# A minibinder against the arsenical resistance repressor ArsD

The starting design is a 72-residue helical minibinder that rests against a partly helical, partly looped face of the arsenical resistance operon transcriptional repressor ArsD, from Chloroflexota. Every structure and binding effect here is computed, not measured.

Target sequence: MNNNRSVRIFMMPQQSSCCGPAVGQTEEEIQSLKSTIEKETGCQVAVSNLFNGGDLTDYPQIVRILNSFGTGALPIIALDGGVVSMGTPTPEQAVLAIKEKINQT

Starting binder: SLFFIERVIMMVVLYVKAGLGTKEQLEEAREALIAIRNSPKLKKLGEKYFTDEDIERNIRKIEEMIEEYENN

Modelled complex:
């Protein structure tokens, strides 16, 4: 049971636009990731929305990733502050990355 | 203060990296990055978020984005 471990998903909400392709993640996509991670790893999962920029000052590593790779790195998944996944993982890939990181400690 | 650095992070992420900036917002972001570049105190406060290379790269990108607005 990993309920003392904290997972954080960094995301930006999908933009509602009639112009060009959608950018960002849907609520359904993020809730699927969160739910699967909670169920399969037992970790507590929080979601950080990039439009609430105050969160980013606590995570300079995430700021540096966004400076280097842009929003294409989203969603970014961190375990106890350490990044374990970037890009568009399936929920299964996210769970695997988290479990591998837990087993390395 | 970290308040100014926080605002610059927001400008870069939202206006530049996500591409959501109006021309006026891009101009604001450019001036803020120049202020960091020209201030040793602000550079020190922001160093864990932006390298010197990051600052110059973002300024160049903003100038390109503004030019696209002016040409279209």
């Amino acid at each position: 049971m990993n309920n003392n471990r904290s997972v954080r998903i960094f995301m930006m909400p999908q933009q509602s636009s009639c112009c060009g392709p959608a950018v960002g993640q849907t609520e359904e996509e993020i809730q699927s990731l969160k739910s699967t991670i909670e169920k399969e790893t037992g970790c507590q999962v929080a979601v950080s929305n990039l439009f609430n920029g105050g969160d980013l000052t606590d995570y300079p590593q995430i700021v540096r990733i966004l400076n280097s790779f842009g929003t294409g790195a989203l969603p970014i998944i961190a375990l106890d502050g350490g990044v374990v996944s970037m890009g568009t993982p399936t929920p299964e890939q996210a769970v695997l990355a988290i479990k591998e990181k837990i087993n390395q400690t | 203060s970290l308040f100014f650095i926080e605002r610059v992070i927001m400008m870069v992420v939202l206006y530049v990296k996500a591409g959501l900036g109006t021309k006026e917002q891009l101009e604001e972001a450019r001036e803020a990055l120049i202020a960091i570049r020209n201030s040793p105190k602000l550079k020190k406060l922001g160093e864990k978020y932006f390298t010197d290379e990051d600052i110059e790269r973002n300024i160049r990108k903003i100038e390109e984005m503004i030019e696209e607005y002016e040409n279209n």

The binder's first helix and the loop after it run past target Gly53, Gly54, Leu56 and Phe51, reaching Met12 and Gln15. Its third helix meets target Thr57, Pro60 and Val63, while the following loop and fourth helix gather around target Asn67.

Each variant is built on, and compared with, the best design so far, called the reference. Changes are always to the binder.

## Lys17→Arg

Lys17, in the first helix, hydrogen-bonds to the backbone of target Asn67 and lies against Asn67 and Gly70. My read on the prediction for Lys17→Arg is that there is probably no real difference in affinity.

Arginine only grazes target Leu66, Asn67, Ser68, Gly70 and Thr71. Elsewhere, binder Asp54 gains a salt bridge to target Arg64, while binder Asn58 loses its hydrogen bond to Asn67. Gains and losses may cancel, and the reference stands.

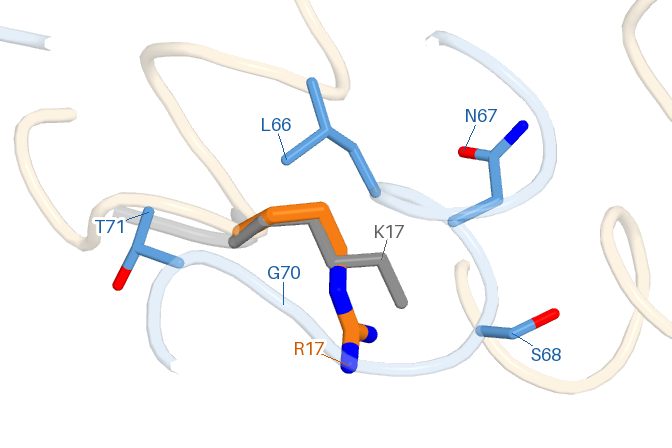
Lys17→Arg near target Leu66, Asn67 and Gly70, with the old side chain gray, the new one orange and target residues blue. These views use one predicted model apiece and draw its polar contacts as dashes; the text follows the consensus of the predictions, so the two can differ.

## Glu6→Leu/Leu20→Gly

Glu6, in the first helix, hydrogen-bonds to the backbone of target Gly54 and touches Thr57. Leu20, in the next loop, rests on target Gln15 and Phe51. Computationally, the binder carrying both changes binds less well than the reference.

No reliable binding arrangement emerges. Leucine cannot make glutamate's hydrogen bond, and glycine has no side chain to cover Phe51, so either change could be responsible.

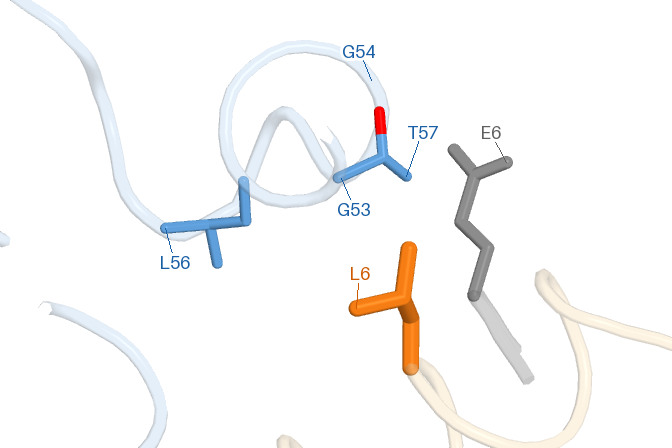
Glu6→Leu beside target Gly53, Gly54, Leu56 and Thr57.

## Tyr49→Asp

Tyr49, in the third helix, lies across target Thr57, Pro60 and Val63. It hydrogen-bonds to the backbone of Thr57, and its own backbone bonds to Asn67. Predicted binding by the Tyr49→Asp variant trails far behind the reference.

The binder's placement becomes uncertain. A short, charged side chain probably can neither cover this largely nonpolar patch nor reach the Thr57 backbone.

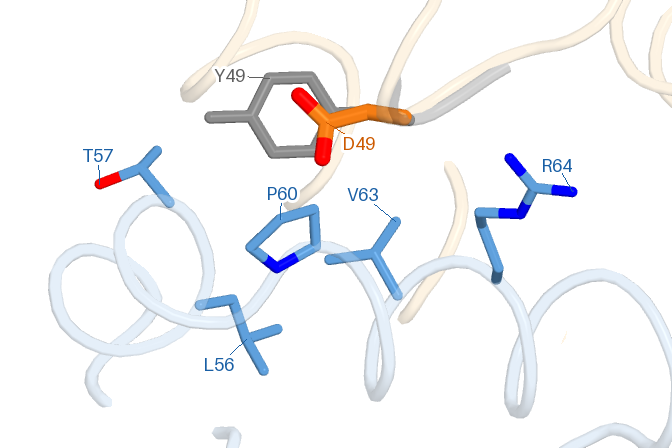
Tyr49→Asp, overlaid on the reference pose, near target Thr57, Pro60 and Val63.

## Ile9→Phe

Ile9, in the first helix, nestles against target Leu56 and Val63. It seems that Ile9→Phe, placed in the reference, is highly unfavorable to predicted binding.

The complex has no dependable geometry. Phenylalanine is also hydrophobic, so the likely problem is shape: a broad ring replaces a compact, branched side chain.

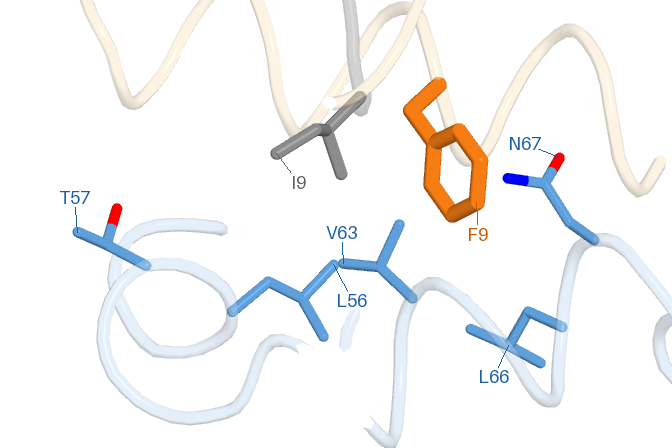
Ile9→Phe among target Leu56, Thr57, Val63 and Leu66.

## Leu20→Lys/Met65→Arg

Leu20 covers target Gln15 and Phe51, whereas Met65, in the fourth helix, has no steady contact with the target. My read on this pair is a probable large loss in predicted affinity.

The binder finds no clear position. A charge beside Phe51 may be costly, but the arginine could also disturb the binder's own fold, and the effects cannot be separated.

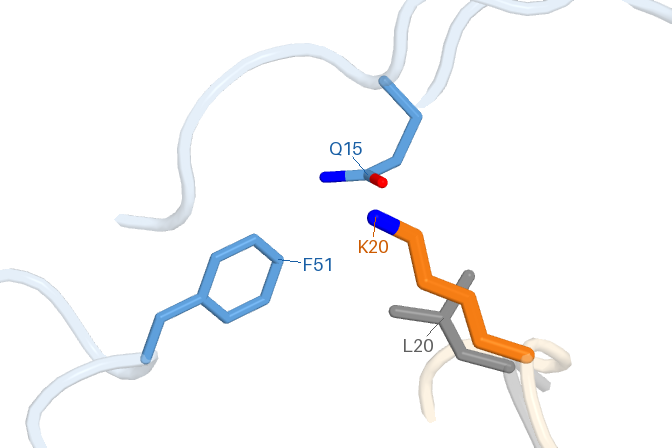
Leu20→Lys, overlaid on the reference pose, beside target Gln15 and Phe51.

## Ile9→Leu

This change swaps the isoleucine touching target Leu56 and Val63 for its isomer. Computationally, the binder carrying Ile9→Leu binds far less well than the reference.

Its docking is unresolved. Leucine matches isoleucine in size but branches one carbon farther from the backbone. Together with the phenylalanine result, this suggests that the site selects for shape as well as hydrophobicity.

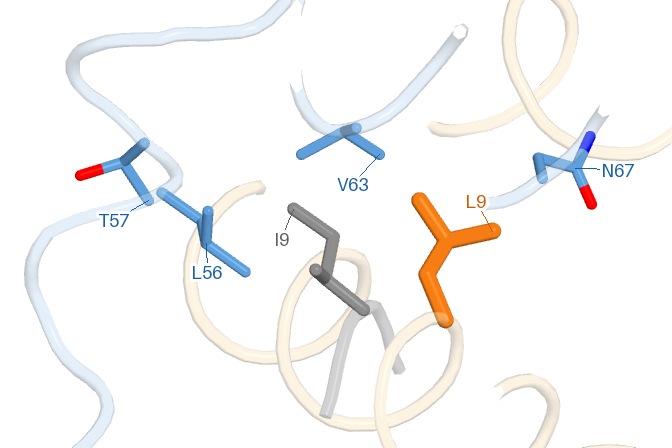
Ile9→Leu near target Leu56, Thr57, Val63 and Asn67.

## Phe50→Asn

Phe50, in the loop after the third helix, leans on target Asn67. Modelled binding by the Phe50→Asn variant falls short of the reference.

No trustworthy pose results. A polar partner might look suitable for Asn67, but the ring's broad surface probably serves better, and it may also brace the binder's loop.

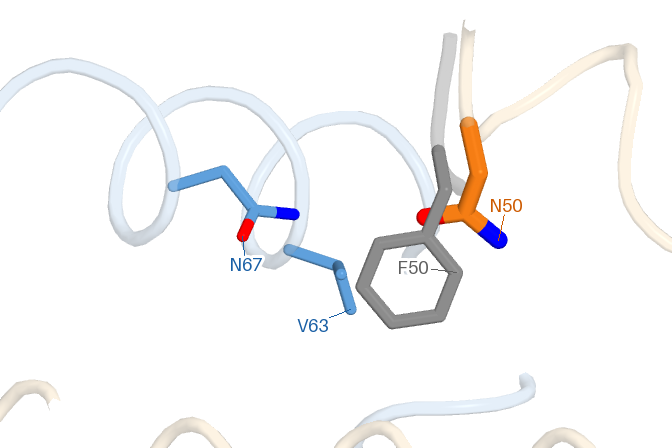
Phe50→Asn, overlaid on the reference pose, near target Val63 and Asn67.

## Glu6→Tyr

Glu6 bonds to the backbone of target Gly54 and lies beside Thr57. It seems that Glu6→Tyr is unfavorable to predicted binding.

The interface is left poorly defined. Tyrosine can form hydrogen bonds, but its rigid ring presumably cannot place the hydroxyl where the flexible glutamate puts its carboxylate.

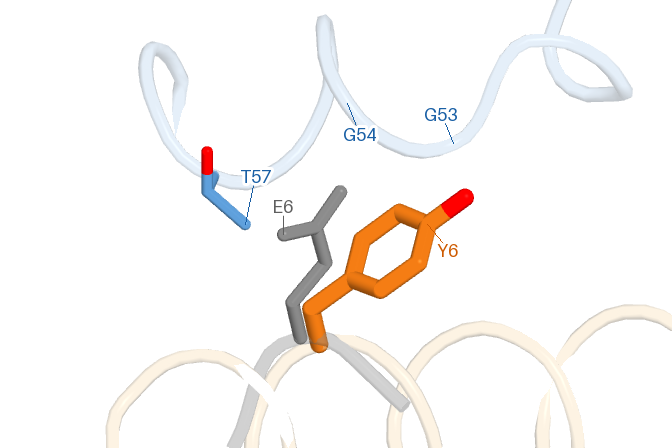
Glu6→Tyr beside target Gly53, Gly54 and Thr57.

## Asp54→Tyr

Asp54, in the fourth helix, sits against target Asn67. My read on Asp54→Tyr is that predicted affinity probably drops steeply.

The binder does not settle into a credible position. The ring may crowd Asn67, and the change removes a negative charge within reach of target Arg64.

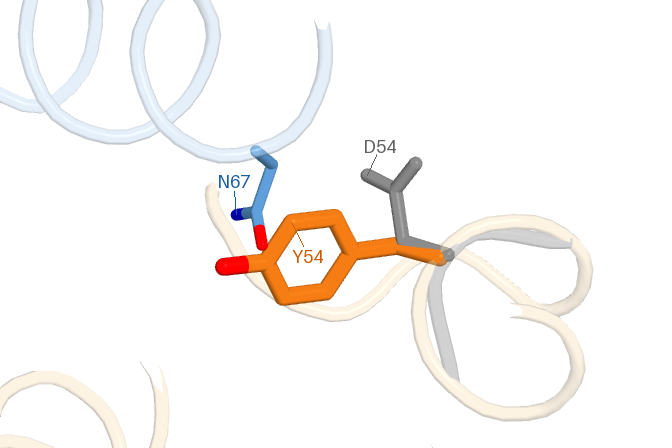
Asp54→Tyr, overlaid on the reference pose, next to target Asn67.

## Lys17→His

Lys17 touches target Asn67 and Gly70 and bonds to the Asn67 backbone. Computationally, the binder carrying Lys17→His binds better than the reference.

Histidine rests against target Leu66 and hydrogen-bonds to its backbone and to Asn67, although binder Val13 loses its close contact with Leu66. A compact ring that both packs and bonds may fit here better than the long chains of lysine or arginine. This variant becomes the reference.

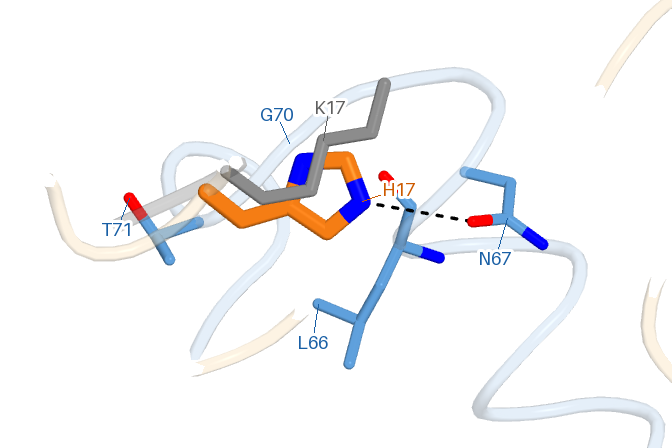
Lys17→His among target Leu66, Asn67, Gly70 and Thr71.

## Val13→Gln/Phe50→Met

Val13, in the first helix, now only brushes target Leu50, Leu56 and Leu66, while Phe50 lies against target Asn67. Predicted binding by the double variant trails that of the reference.

Gln13 reaches target Phe51 and Leu66 and hydrogen-bonds to Asn67, but Met50 merely skims Arg64 and Asn67. Binder Glu6 gains contact with Gly54, Met10 leaves Gly53, and His17 loses both its packing and its backbone bond with Leu66. Glutamine may be competing with histidine for space, though the missing Phe50 ring could matter as much.

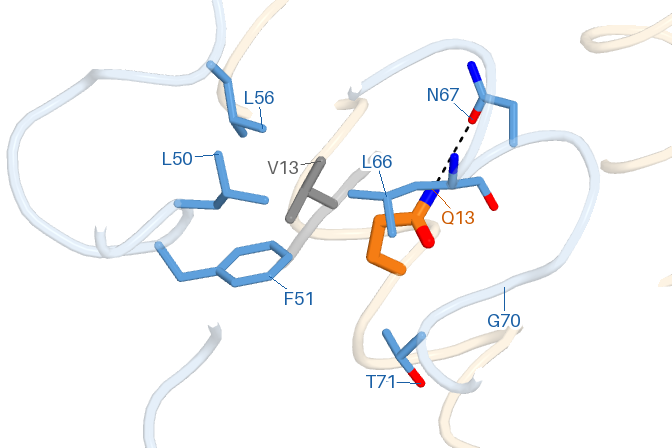
Val13→Gln near target Leu50, Phe51, Leu66 and Asn67.

## Phe50→Val

Here the ring that meets target Asn67 gives way to a small branched side chain. It seems that Phe50→Val is strongly unfavorable to modelled binding.

No convincing complex forms. Since valine and asparagine both fall short, the position probably needs the ring's size and flatness, which hydrophobicity alone cannot supply.

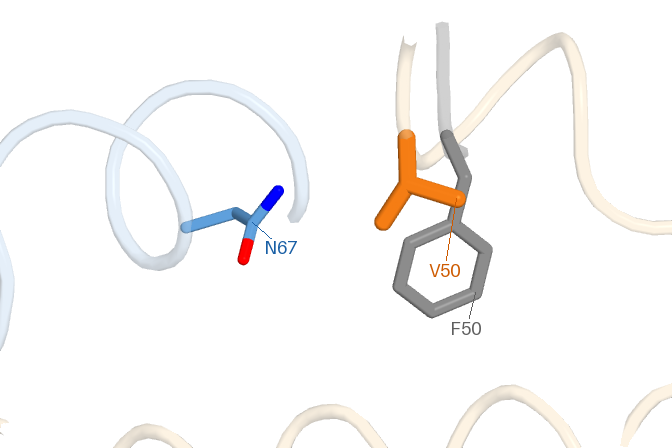
Phe50→Val beside target Asn67.

## Val13→Ala/Lys48→Arg

Val13 lightly touches target Leu50, Leu56 and Leu66, and Lys48, in the third helix, lies along target Pro60. My read on these changes is a probable large fall in predicted affinity.

The binding mode is indeterminate. Alanine could leave a gap, or arginine could sit poorly on the proline, but neither is tested alone.

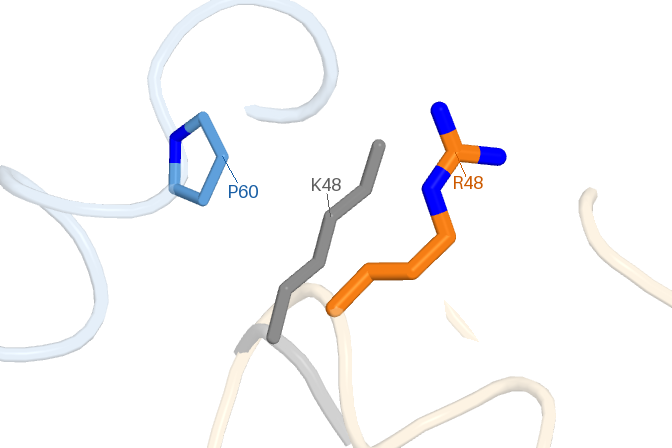
Lys48→Arg, overlaid on the reference pose, next to target Pro60.

## Leu20→Met

Leu20 contacts target Gln15 and Phe51 from its loop. Computationally, the binder carrying Leu20→Met binds comparably to the reference.

Methionine keeps the same partners, suggesting that a nonpolar chain of about this size is enough. With no clear gain, leucine stays.

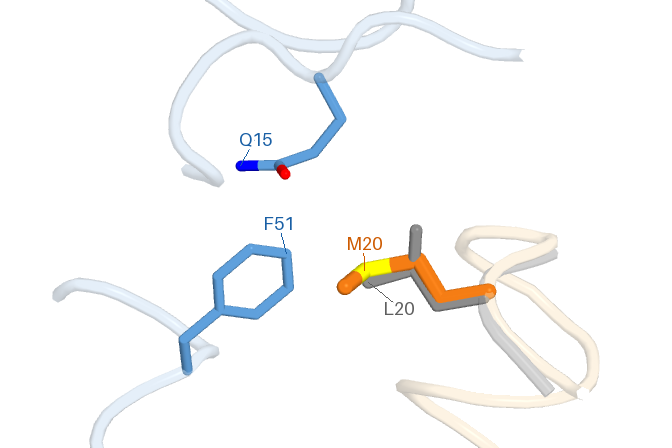
Leu20→Met against target Gln15 and Phe51.

## Ala18→Ser/Arg57→Tyr

Ala18, in the first helix, touches target Met12. Arg57, in the fourth, hydrogen-bonds to the backbone of target Asn67 in the current reference. Predicted binding by this variant lags far behind the reference.

Its orientation on the target is unclear. Serine brings a hydroxyl to a nonpolar contact, and tyrosine removes arginine's flexible donor, so either or both may contribute.

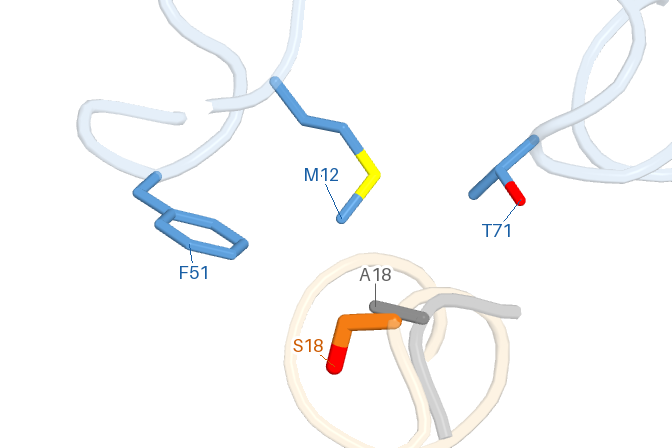
Ala18→Ser near target Met12, Phe51 and Thr71.

## Tyr49→Trp/Asp54→Trp

Tyr49 spans target Thr57, Pro60 and Val63, with hydrogen bonds to Thr57 and Asn67. Asp54 touches Asn67 and now forms a salt bridge with target Arg64. It seems that this pair is very unfavorable to predicted binding.

No secure pose is found. The tyrosine hydroxyl and the salt bridge both go, and the indole rings may be too bulky. The earlier Asp54→Tyr result makes position 54 a suspect without clearing position 49.

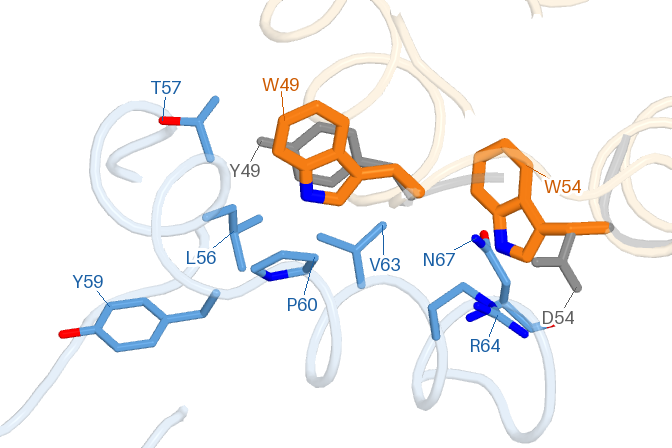
Tyr49→Trp/Asp54→Trp, overlaid on the reference pose, near target Thr57, Pro60, Val63, Arg64 and Asn67.

## Lys41→Glu/Leu45→Glu

Lys41 and Leu45 both lie in the third helix, and neither touches the target steadily. My read on Lys41→Glu/Leu45→Glu is a probable gain in predicted affinity.

The glutamates make no steady contact either, so the interface does not explain the result. The added negative charge might act at a distance or affect the binder's own helix. Both changes enter the reference together.

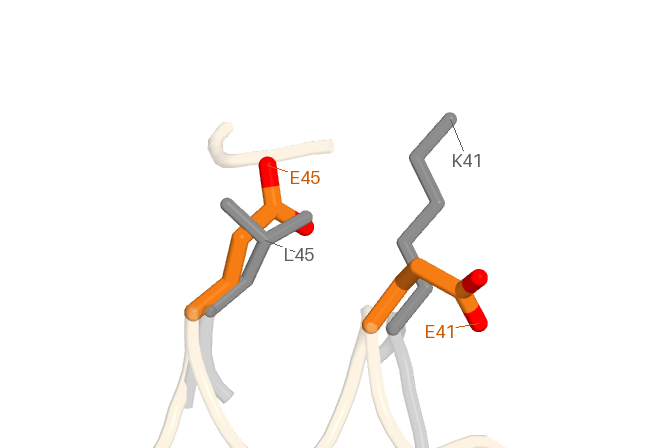
Lys41→Glu/Leu45→Glu, with no target residue close enough to be drawn.

## Met10→Leu

Met10, in the first helix, lies over target Gly53. Computationally, the binder carrying Met10→Leu binds less well than the reference.

Leucine still touches Gly53, so the contacts offer no clear explanation. Unbranched methionine may simply conform better to the backbone that a glycine leaves exposed.

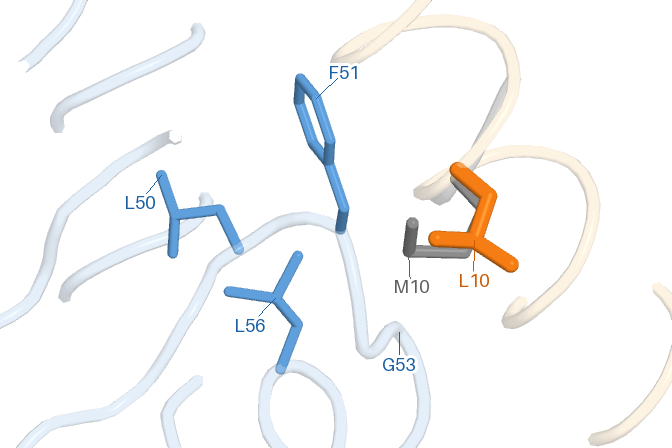
Met10→Leu near target Leu50, Phe51, Gly53 and Leu56.

## Asn58→Tyr

Asn58, in the fourth helix, hydrogen-bonds to target Asn67. Predicted binding by the Asn58→Tyr variant surpasses that of the reference.

Tyrosine keeps a hydrogen bond to Asn67 and also packs against it. Binder Asp54 gains a bond to Asn67, and Leu20 firms up its contact with Gln15. In exchange, binder His17 and Arg57 lose their bonds to Asn67, and the salt bridge between binder Asp54 and target Arg64 disappears. Enclosing Asn67 more fully plausibly outweighs these losses, and the change is kept.

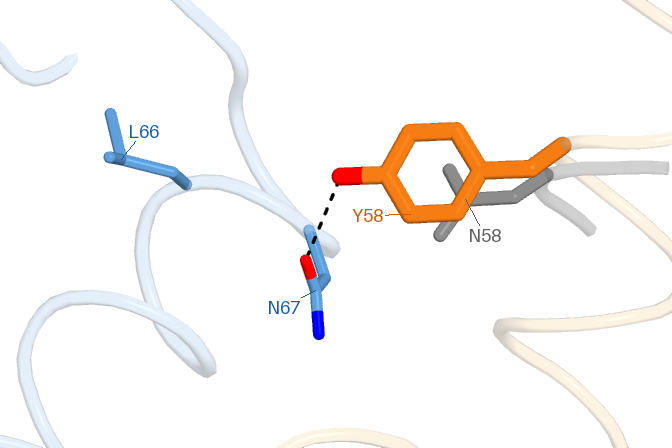
Asn58→Tyr beside target Leu66 and Asn67.

## The resulting design

The best design carries Lys17→His/Lys41→Glu/Leu45→Glu/Asn58→Tyr. It is predicted to bind far better than the starting design, with a confidently modelled interface.

Final binder: SLFFIERVIMMVVLYVHAGLGTKEQLEEAREALIAIRNSPELKKEGEKYFTDEDIERYIRKIEEMIEEYENN

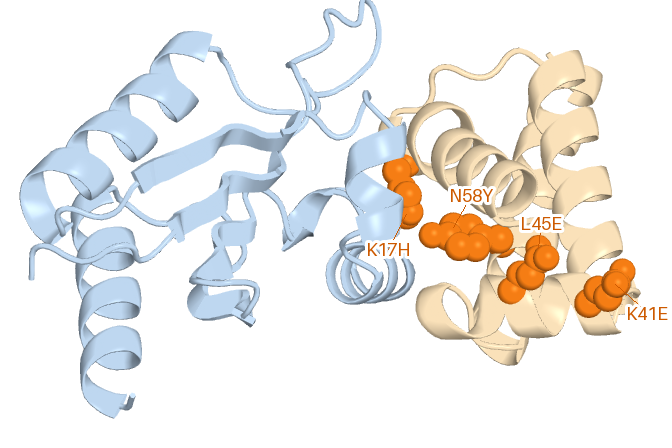
The whole final complex, with the target pale blue, the binder pale orange and side chains that differ from the start as orange spheres.

## What this target wants from a binder

Along the first helix, the predictions favor closely fitted nonpolar side chains: isoleucine at binder position 9 against target Leu56 and Val63, and methionine at 10 over Gly53. In the final model, binder Met10, Val13, Leu14, Ala18 and Leu20 surround target Phe51, and position 20 also tolerates methionine. Binder Glu6 and His17 add hydrogen bonds to the backbones of target Gly54 and Leu66, respectively.

On the other side, the predictions favor tyrosine at binder position 49, across target Thr57, Pro60 and Val63. Target Asn67 is the hub, best served by phenylalanine at binder position 50, a small aspartate at 54 and a tyrosine at 58 that both packs and bonds. The glutamates at 41 and 45 are favored as a pair, for reasons that remain unclear.

The predictions argue against reshaping binder Ile9 or Met10, even conservatively, against shrinking the rings at 49 or 50, and against placing a bulky aromatic at 6 or 54.